# Reading an antibody interface on a Burkholderia nucleotide pyrophosphohydrolase

This antibody Fv covers a mostly helical patch on a Burkholderia nucleotide pyrophosphohydrolase, where acidic and nonpolar side chains sit close together, plus a little of the N-terminal tail. All structures and binding effects here are computed rather than measured, so they may be mistaken.

Target sequence: MMAEEKKVLPRPLNPGEEQLQLPENPTLHDFQDYVVKLKEIRGFKNEKKNAFILLTKELGDLAQAMRETWPDNENLSPDTQHVIGLKLADIFVYLLDLASQHDVSLEPAFREREEINKRREWDAAHRA

Starting design: VH: EVQLVESGGGLVQPGGSLRLSCSASGFTFSDYTMHWVRQVPGKGLVWISFTSRSGRSSAYADSVRGRFIISRDNAKNTLYLEMNNLRGEDTAVYYCARSGFLNNDWGQGTLVTVSS VL: DIQLTQSPDSLAVSLGERATINCKSSQSLLNSLVKLNSLNWYQQRPGQPPRLLIHWAYNRASGVPDRFSGSGFGTDFTLTITSLQAEDVAIYYCQQFKGKVVTFGQGTKLEIK

Folding the sequences together gives this model.
């Protein structure tokens, strides 16, 4: 017998949260800044190790959501697409957080990685 | 300002074909899943189809599967519905709709009449 | 396909009073991974396209007044309109997006008594 689940209800905003916004066409820098501010406003204290653990949990949640797409199911339900999107956004927040906590700017790091990869010899695992 | 404008509706005989278009503006069209929904005048809403942001994944209501084809051209910010082998029960106002996480926007609709 | 049944089919309510519209789903709409119910509510005023009121069962869309609220869980959902106003005359639809095929309830017509 499954216990009755509680309703999901909107919480009141924290002080300052109403002003927390992304600009139009935000850059990766804008996203990193946003996440730094949201942690302060919401009182999140997830340090590097905890942020990584939470990221790993979100990857597991994403994998669970993706199971509906295996094998290549052409008829994804509309909520599965939304859920995958929400989990990818959660993962993105943790990536942005980890980058900021290590003083990494993601855009330059991505550009450097791609310049290296353009000349790289790829193994069979990537070609699969 | 988000705008969706449907066109291509009209009178068609049973067994005929018609292609609807939905012109989008005021947002990044290629970021959104798009839907077709129809409504017989004076009746309720009936979902027809959606297509993913890239157009590679689509789904259809049973009543139109095999007869209707949804597609999109992201370079032209346009959604399409190709309707084949039309029947009297396909007579309705056809809406295109953008599916967003926080907002859904609908066009004003285009009337399709299937009559002898 | 997941069927949605609304009740009542129509109702008349005096200005300033409360209107309650129910939606029952043939299957649970709960997505257990995110703990959210895959149900929306739409308003369609005469001669206009539908407008999103409530998404994920509880969450008001942008620009929707506080007098609109959603509640419910699993298979049973309610749209509540308090302090009814003249502009609330419309047909209200619930809509599920849990299944592969999106479906709508048959609609509930709300009128001023």

Numbering is sequential along each chain. Antibody residues are labelled heavy-chain or light-chain, and the rest belong to the target. Each variant is compared with the working design, the best one so far.

## Around Pro78 and Asp79

Heavy-chain p.Phe101Ala with light-chain p.Asn31Leu leaves predicted binding about the same. Heavy-chain Ala101 gives up the phenylalanine's contact with Leu86. Light-chain Leu31 rests against Asp79 and Val83 but cannot make asparagine's hydrogen bond to Asp79. New contacts elsewhere, including a light-chain Leu33 backbone hydrogen bond to Lys87, may compensate.

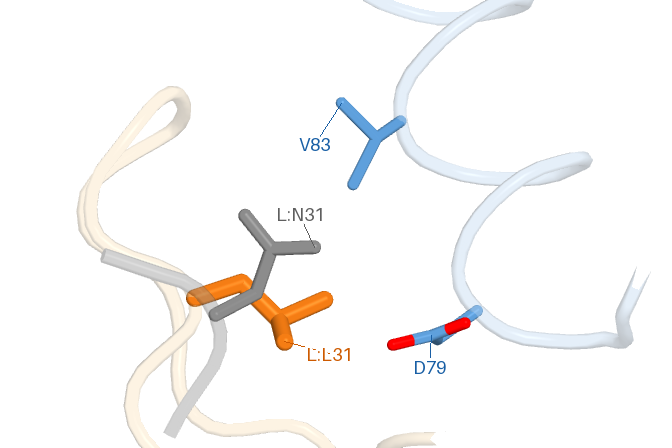
Light-chain p.Asn31Leu beside Asp79 and Val83, with the old side chain gray, the new one orange and target residues blue. In every panel, a dashed line is a polar contact in that particular model; the text counts only contacts that most of the models share.

Pairing heavy-chain p.Phe50Val with light-chain p.Phe97Lys also makes no real difference to predicted binding. The smaller heavy-chain Val50 no longer reaches Pro78. Light-chain Lys97 stays against Pro78 and Asp79, replacing a backbone hydrogen bond to Asp79 with a salt bridge, while light-chain Asn31 loses its bond to that aspartate. Gains and losses plausibly cancel.

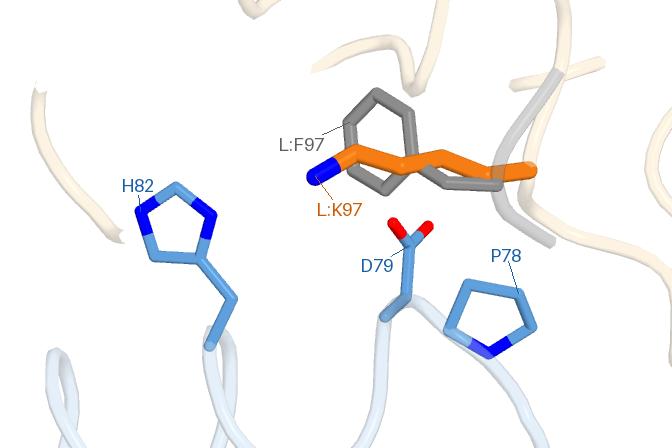
Light-chain p.Phe97Lys with Pro78, Asp79 and His82.

With heavy-chain p.Ser58Leu and light-chain p.Leu30Val, predicted binding is essentially unchanged. Heavy-chain position 58 only grazes Glu74 and Asn75 either way, and light-chain position 30 has no lasting contact, so neither nonpolar replacement finds much to cover.

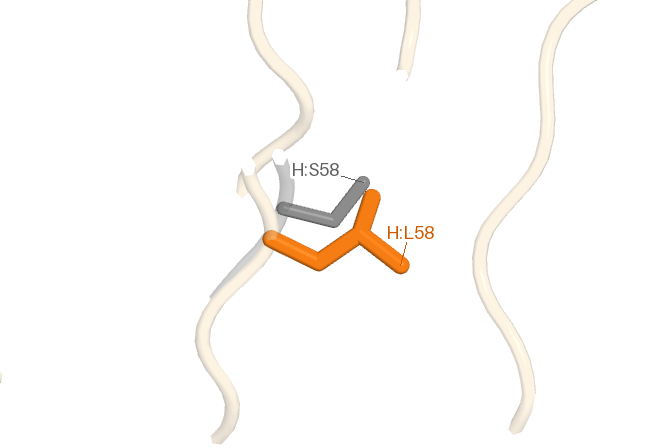
Heavy-chain p.Ser58Leu, with no target residue near enough to draw.

The variant carrying light-chain p.Asn31Arg, p.Asn59Leu and p.Val101Thr is predicted to bind about as tightly as the working design. Light-chain Arg31 replaces the hydrogen bond to Asp79 with salt bridges to Glu68 and Asp79, a natural match for a long, positive side chain. The other substitutions make no steady contact. However, light-chain Ser38 loses its bond to Asp79 and light-chain Tyr58 leaves Val8, perhaps offsetting the gain.

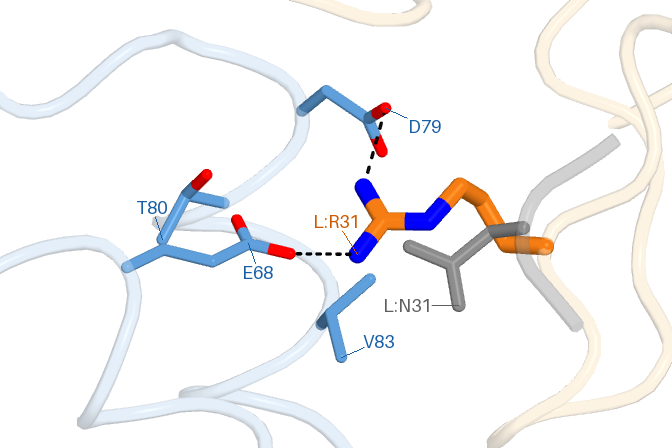
Light-chain p.Asn31Arg among Glu68, Asp79, Thr80 and Val83.

## The helical face and its edges

Light-chain p.Leu33Met, p.Phe97Tyr and p.Val102Arg together are predicted to bind far more weakly. The complex cannot be modelled reliably, so only the old contacts offer clues: light-chain Leu33 lies against Gln64 and Ala65, while light-chain Phe97 and Val102 meet Pro78. A large, charged arginine may suit that proline poorly, but no substitution is isolated.

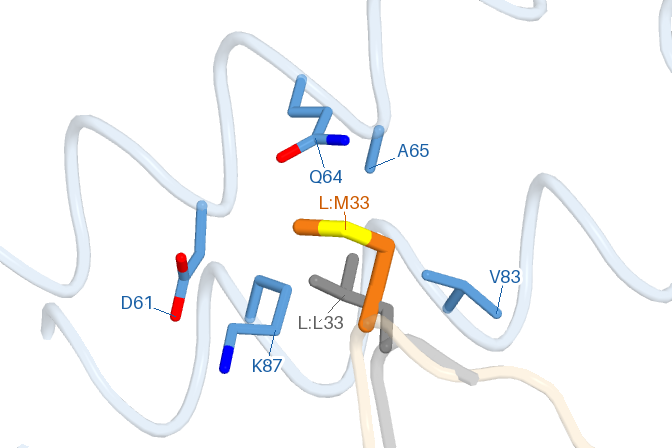
Light-chain p.Leu33Met near Asp61, Gln64, Ala65, Val83 and Lys87.

Combining heavy-chain p.Ser58Thr and p.Phe101Tyr with light-chain p.Lys35Glu leaves predicted binding level. Heavy-chain Tyr101 loses Leu86 and just brushes His82, while the other positions shed marginal contacts. As with alanine, the result suggests that heavy-chain Phe101 is dispensable.

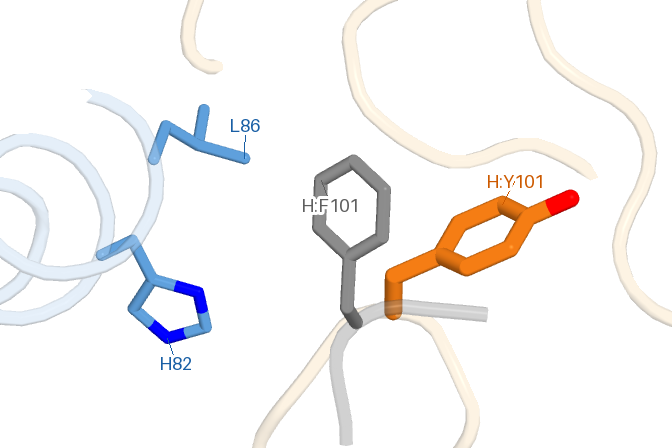
Heavy-chain p.Phe101Tyr beside His82 and Leu86.

Predicted binding also holds steady for heavy-chain p.Thr33Ser with light-chain p.Leu33Pro. The serine, like the threonine, hardly reaches Gln81. The proline keeps Gln64 and Ala65, adds Asp61 and makes a backbone hydrogen bond to Lys87, although light-chain Trp56 loses His82. A compact nonpolar ring seems acceptable here.

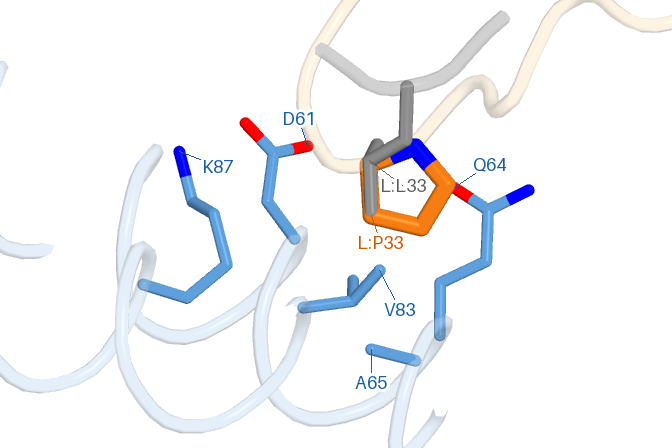
Light-chain p.Leu33Pro with Asp61, Gln64, Ala65, Val83 and Lys87.

Heavy-chain p.Ser52Asn plus light-chain p.Asn59His brings no appreciable change in predicted binding. The asparagine loses serine's faint contact with Gln81, and light-chain position 59 still has no steady partner. Heavy-chain Phe101 again leaves Leu86 without evident cost.

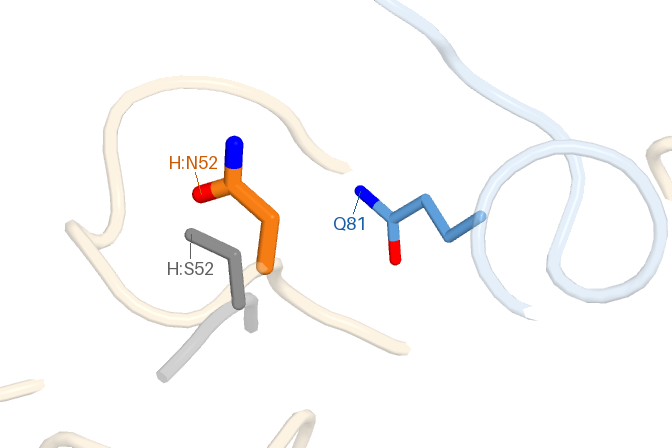
Heavy-chain p.Ser52Asn near Gln81.

A variant with heavy-chain p.Phe50Val and p.Phe101Tyr and light-chain p.Val34Phe is predicted to bind more weakly. No dependable structure emerges. Both heavy-chain substitutions have appeared in neutral variants, which casts suspicion on light-chain Phe34: its ring may be too large where valine fits against Val83. The combination could also be responsible.

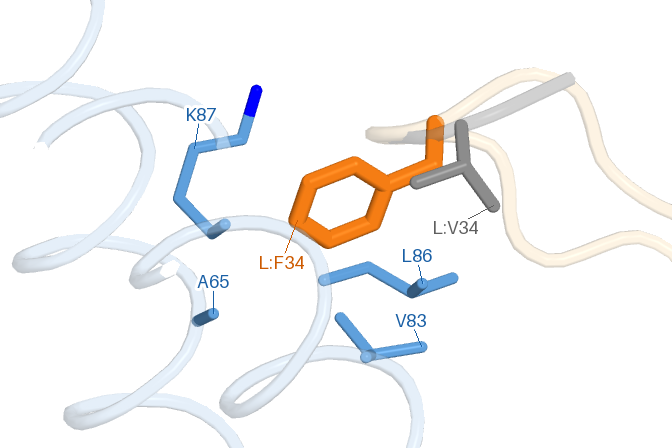
Light-chain p.Val34Phe among Ala65, Val83, Leu86 and Lys87.

## From Glu68 to His82

Heavy-chain p.Ser99Asp with light-chain p.Val102Ile is predicted to bind more tightly. Where serine only skims His82, the aspartate forms a hydrogen bond, as a carboxylate readily does with a histidine NH. The isoleucine keeps valine's contact with Pro78 and offers slightly more nonpolar surface. The new bond is a plausible explanation, though either substitution could contribute. Both enter the working design.

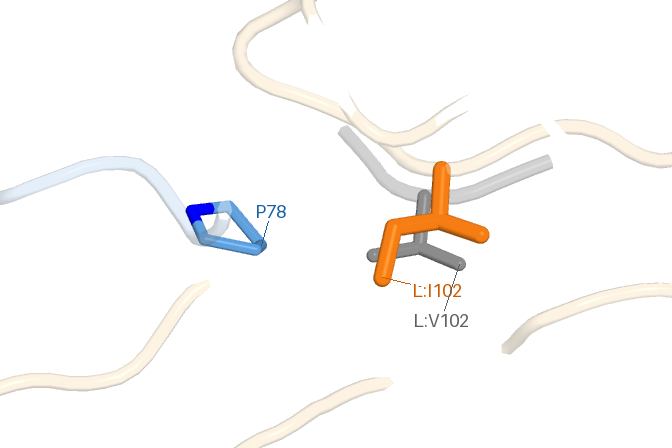
Light-chain p.Val102Ile against Pro78.

Adding heavy-chain p.Asn103Leu and light-chain p.Asn31Arg gives a variant predicted to bind more tightly again. Light-chain Arg31 once more trades a hydrogen bond for salt bridges to Glu68 and Asp79. Heavy-chain position 103 has no steady contact before or after, yet heavy-chain Thr33 now bonds to Gln81, heavy-chain His35 meets Pro78 and heavy-chain Asp99 settles against His82. Since the arginine appeared earlier in a neutral variant, any benefit may depend on its surroundings, or the leucine may act indirectly. Both are carried forward.

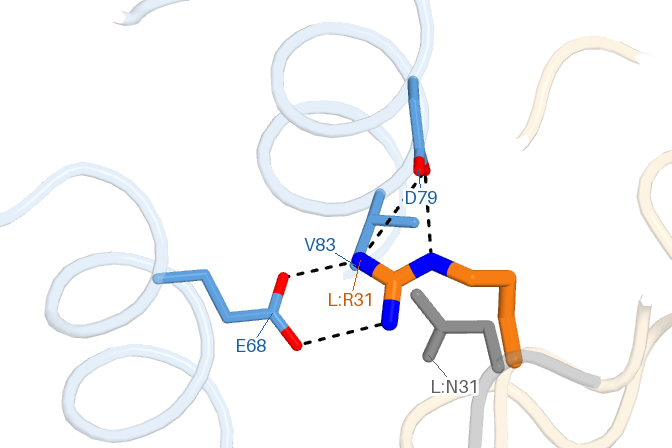
Light-chain p.Asn31Arg with Glu68, Asp79 and Val83.

With heavy-chain p.Thr33Ser and p.Leu102Gly, the Fv is predicted to bind more weakly. The serine preserves the hydrogen bond to Gln81, but glycine has no side chain to replace leucine against His82. That loss, along with added loop flexibility, is the likelier cause. Light-chain Gly99 also loses its backbone bond to Asp79. The working design stays as it is.

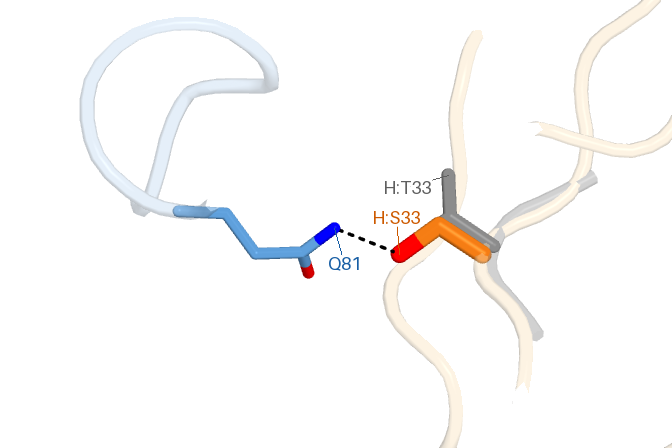
Heavy-chain p.Thr33Ser beside Gln81.

## The Asn75 loop and the neighbouring helix

Heavy-chain p.Thr33Ser, this time with light-chain p.Leu30Tyr and p.Ser32Lys, is predicted to bind more tightly. The Gln81 hydrogen bond persists, and neither light-chain position makes steady contact before or after. The gains lie elsewhere: heavy-chain Phe50 reaches Gln81, heavy-chain Ser57 meets Asn75, and heavy-chain Ser58 makes a backbone hydrogen bond to Asn75. The substituted residues' own contacts do not explain this, though a subtle repositioning might. All three join the working design.

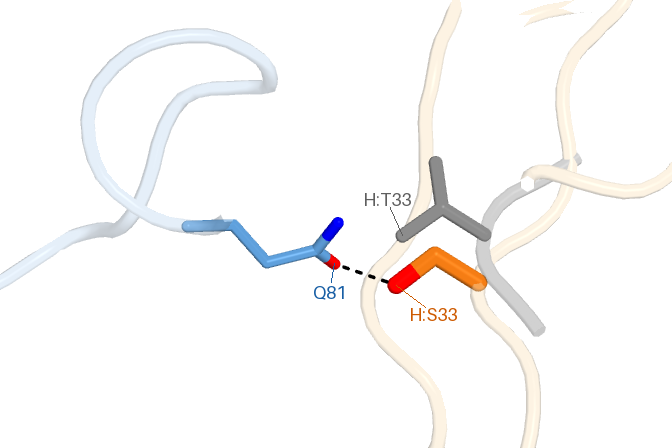
Heavy-chain p.Thr33Ser and the target's Gln81.

The pair heavy-chain p.Ser58Gln and p.Leu102Tyr is predicted to bind more weakly. Glutamine retains the backbone bond to Asn75, but tyrosine loses leucine's contact with His82, and the light-chain Gly99 bond to Asp79 disappears again. New contacts from heavy-chain Phe101 apparently cannot compensate. Taken with the glycine result, this suggests that heavy-chain position 102 prefers a medium-sized aliphatic side chain.

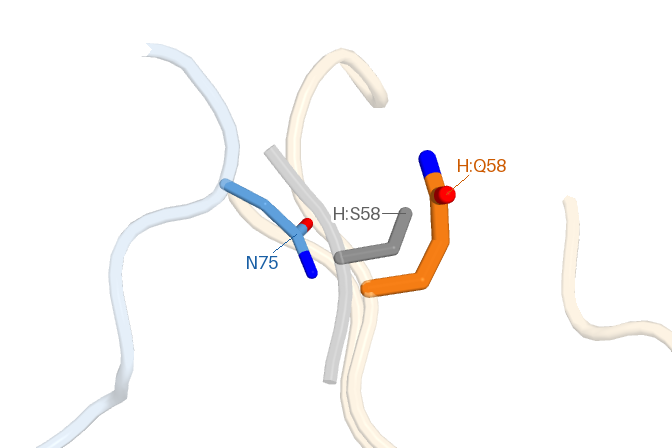
Heavy-chain p.Ser58Gln near Asn75.

Heavy-chain p.Ser58Thr with light-chain p.Val34Asp is predicted to bind far more weakly. Threonine keeps the Asn75 bond and was tolerated earlier, so the aspartate is the main suspect. It gains a salt bridge to Lys87 but gives up valine's packing against Val83 and Leu86, and contacts with Asp79 from light-chain Arg31 and Gly99 are lost too. Placing a charge beside this nonpolar patch probably costs more than the salt bridge repays.

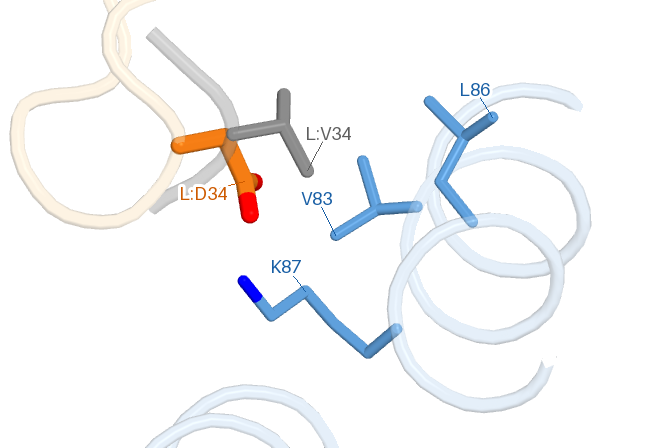
Light-chain p.Val34Asp with Val83, Leu86 and Lys87.

## What the predictions favor

The best design carries heavy-chain p.Thr33Ser, p.Ser99Asp and p.Asn103Leu, with light-chain p.Leu30Tyr, p.Asn31Arg, p.Ser32Lys and p.Val102Ile. It is predicted to bind far more tightly than the starting design, with a confidently modelled interface.

Final design: VH: EVQLVESGGGLVQPGGSLRLSCSASGFTFSDYSMHWVRQVPGKGLVWISFTSRSGRSSAYADSVRGRFIISRDNAKNTLYLEMNNLRGEDTAVYYCARDGFLLNDWGQGTLVTVSS VL: DIQLTQSPDSLAVSLGERATINCKSSQSLYRKLVKLNSLNWYQQRPGQPPRLLIHWAYNRASGVPDRFSGSGFGTDFTLTITSLQAEDVAIYYCQQFKGKVITFGQGTKLEIK

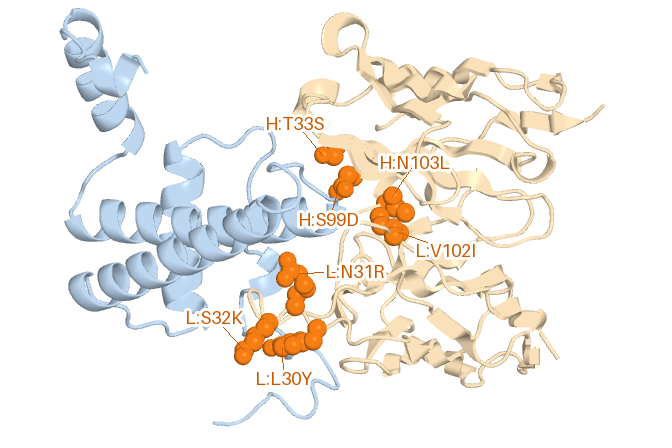
The whole final complex, with the target pale blue, the binder pale orange and side chains that differ from the start as orange spheres.

The predictions favor a binder centered on the helix from Pro78 to Leu86. Pro78 takes nonpolar cover from heavy-chain Phe50 and light-chain Ile102. Gln81 pairs with a small hydroxyl side chain at heavy-chain position 33, and His82 with an acceptor at heavy-chain position 99 and a leucine at heavy-chain position 102. Glu68 and Asp79 suit a long positive side chain at light-chain position 31, while backbone hydrogen bonds from heavy-chain Ser58 and light-chain Gly99 hold Asn75, Ser77 and Asp79.

Val83 and Leu86 appear to want a small nonpolar residue at light-chain position 34. Because substitutions were always tested in groups, the cautions are inferences: avoid bulk or negative charge there, avoid glycine or tyrosine at heavy-chain position 102, and be wary of trading close nonpolar packing for a salt bridge.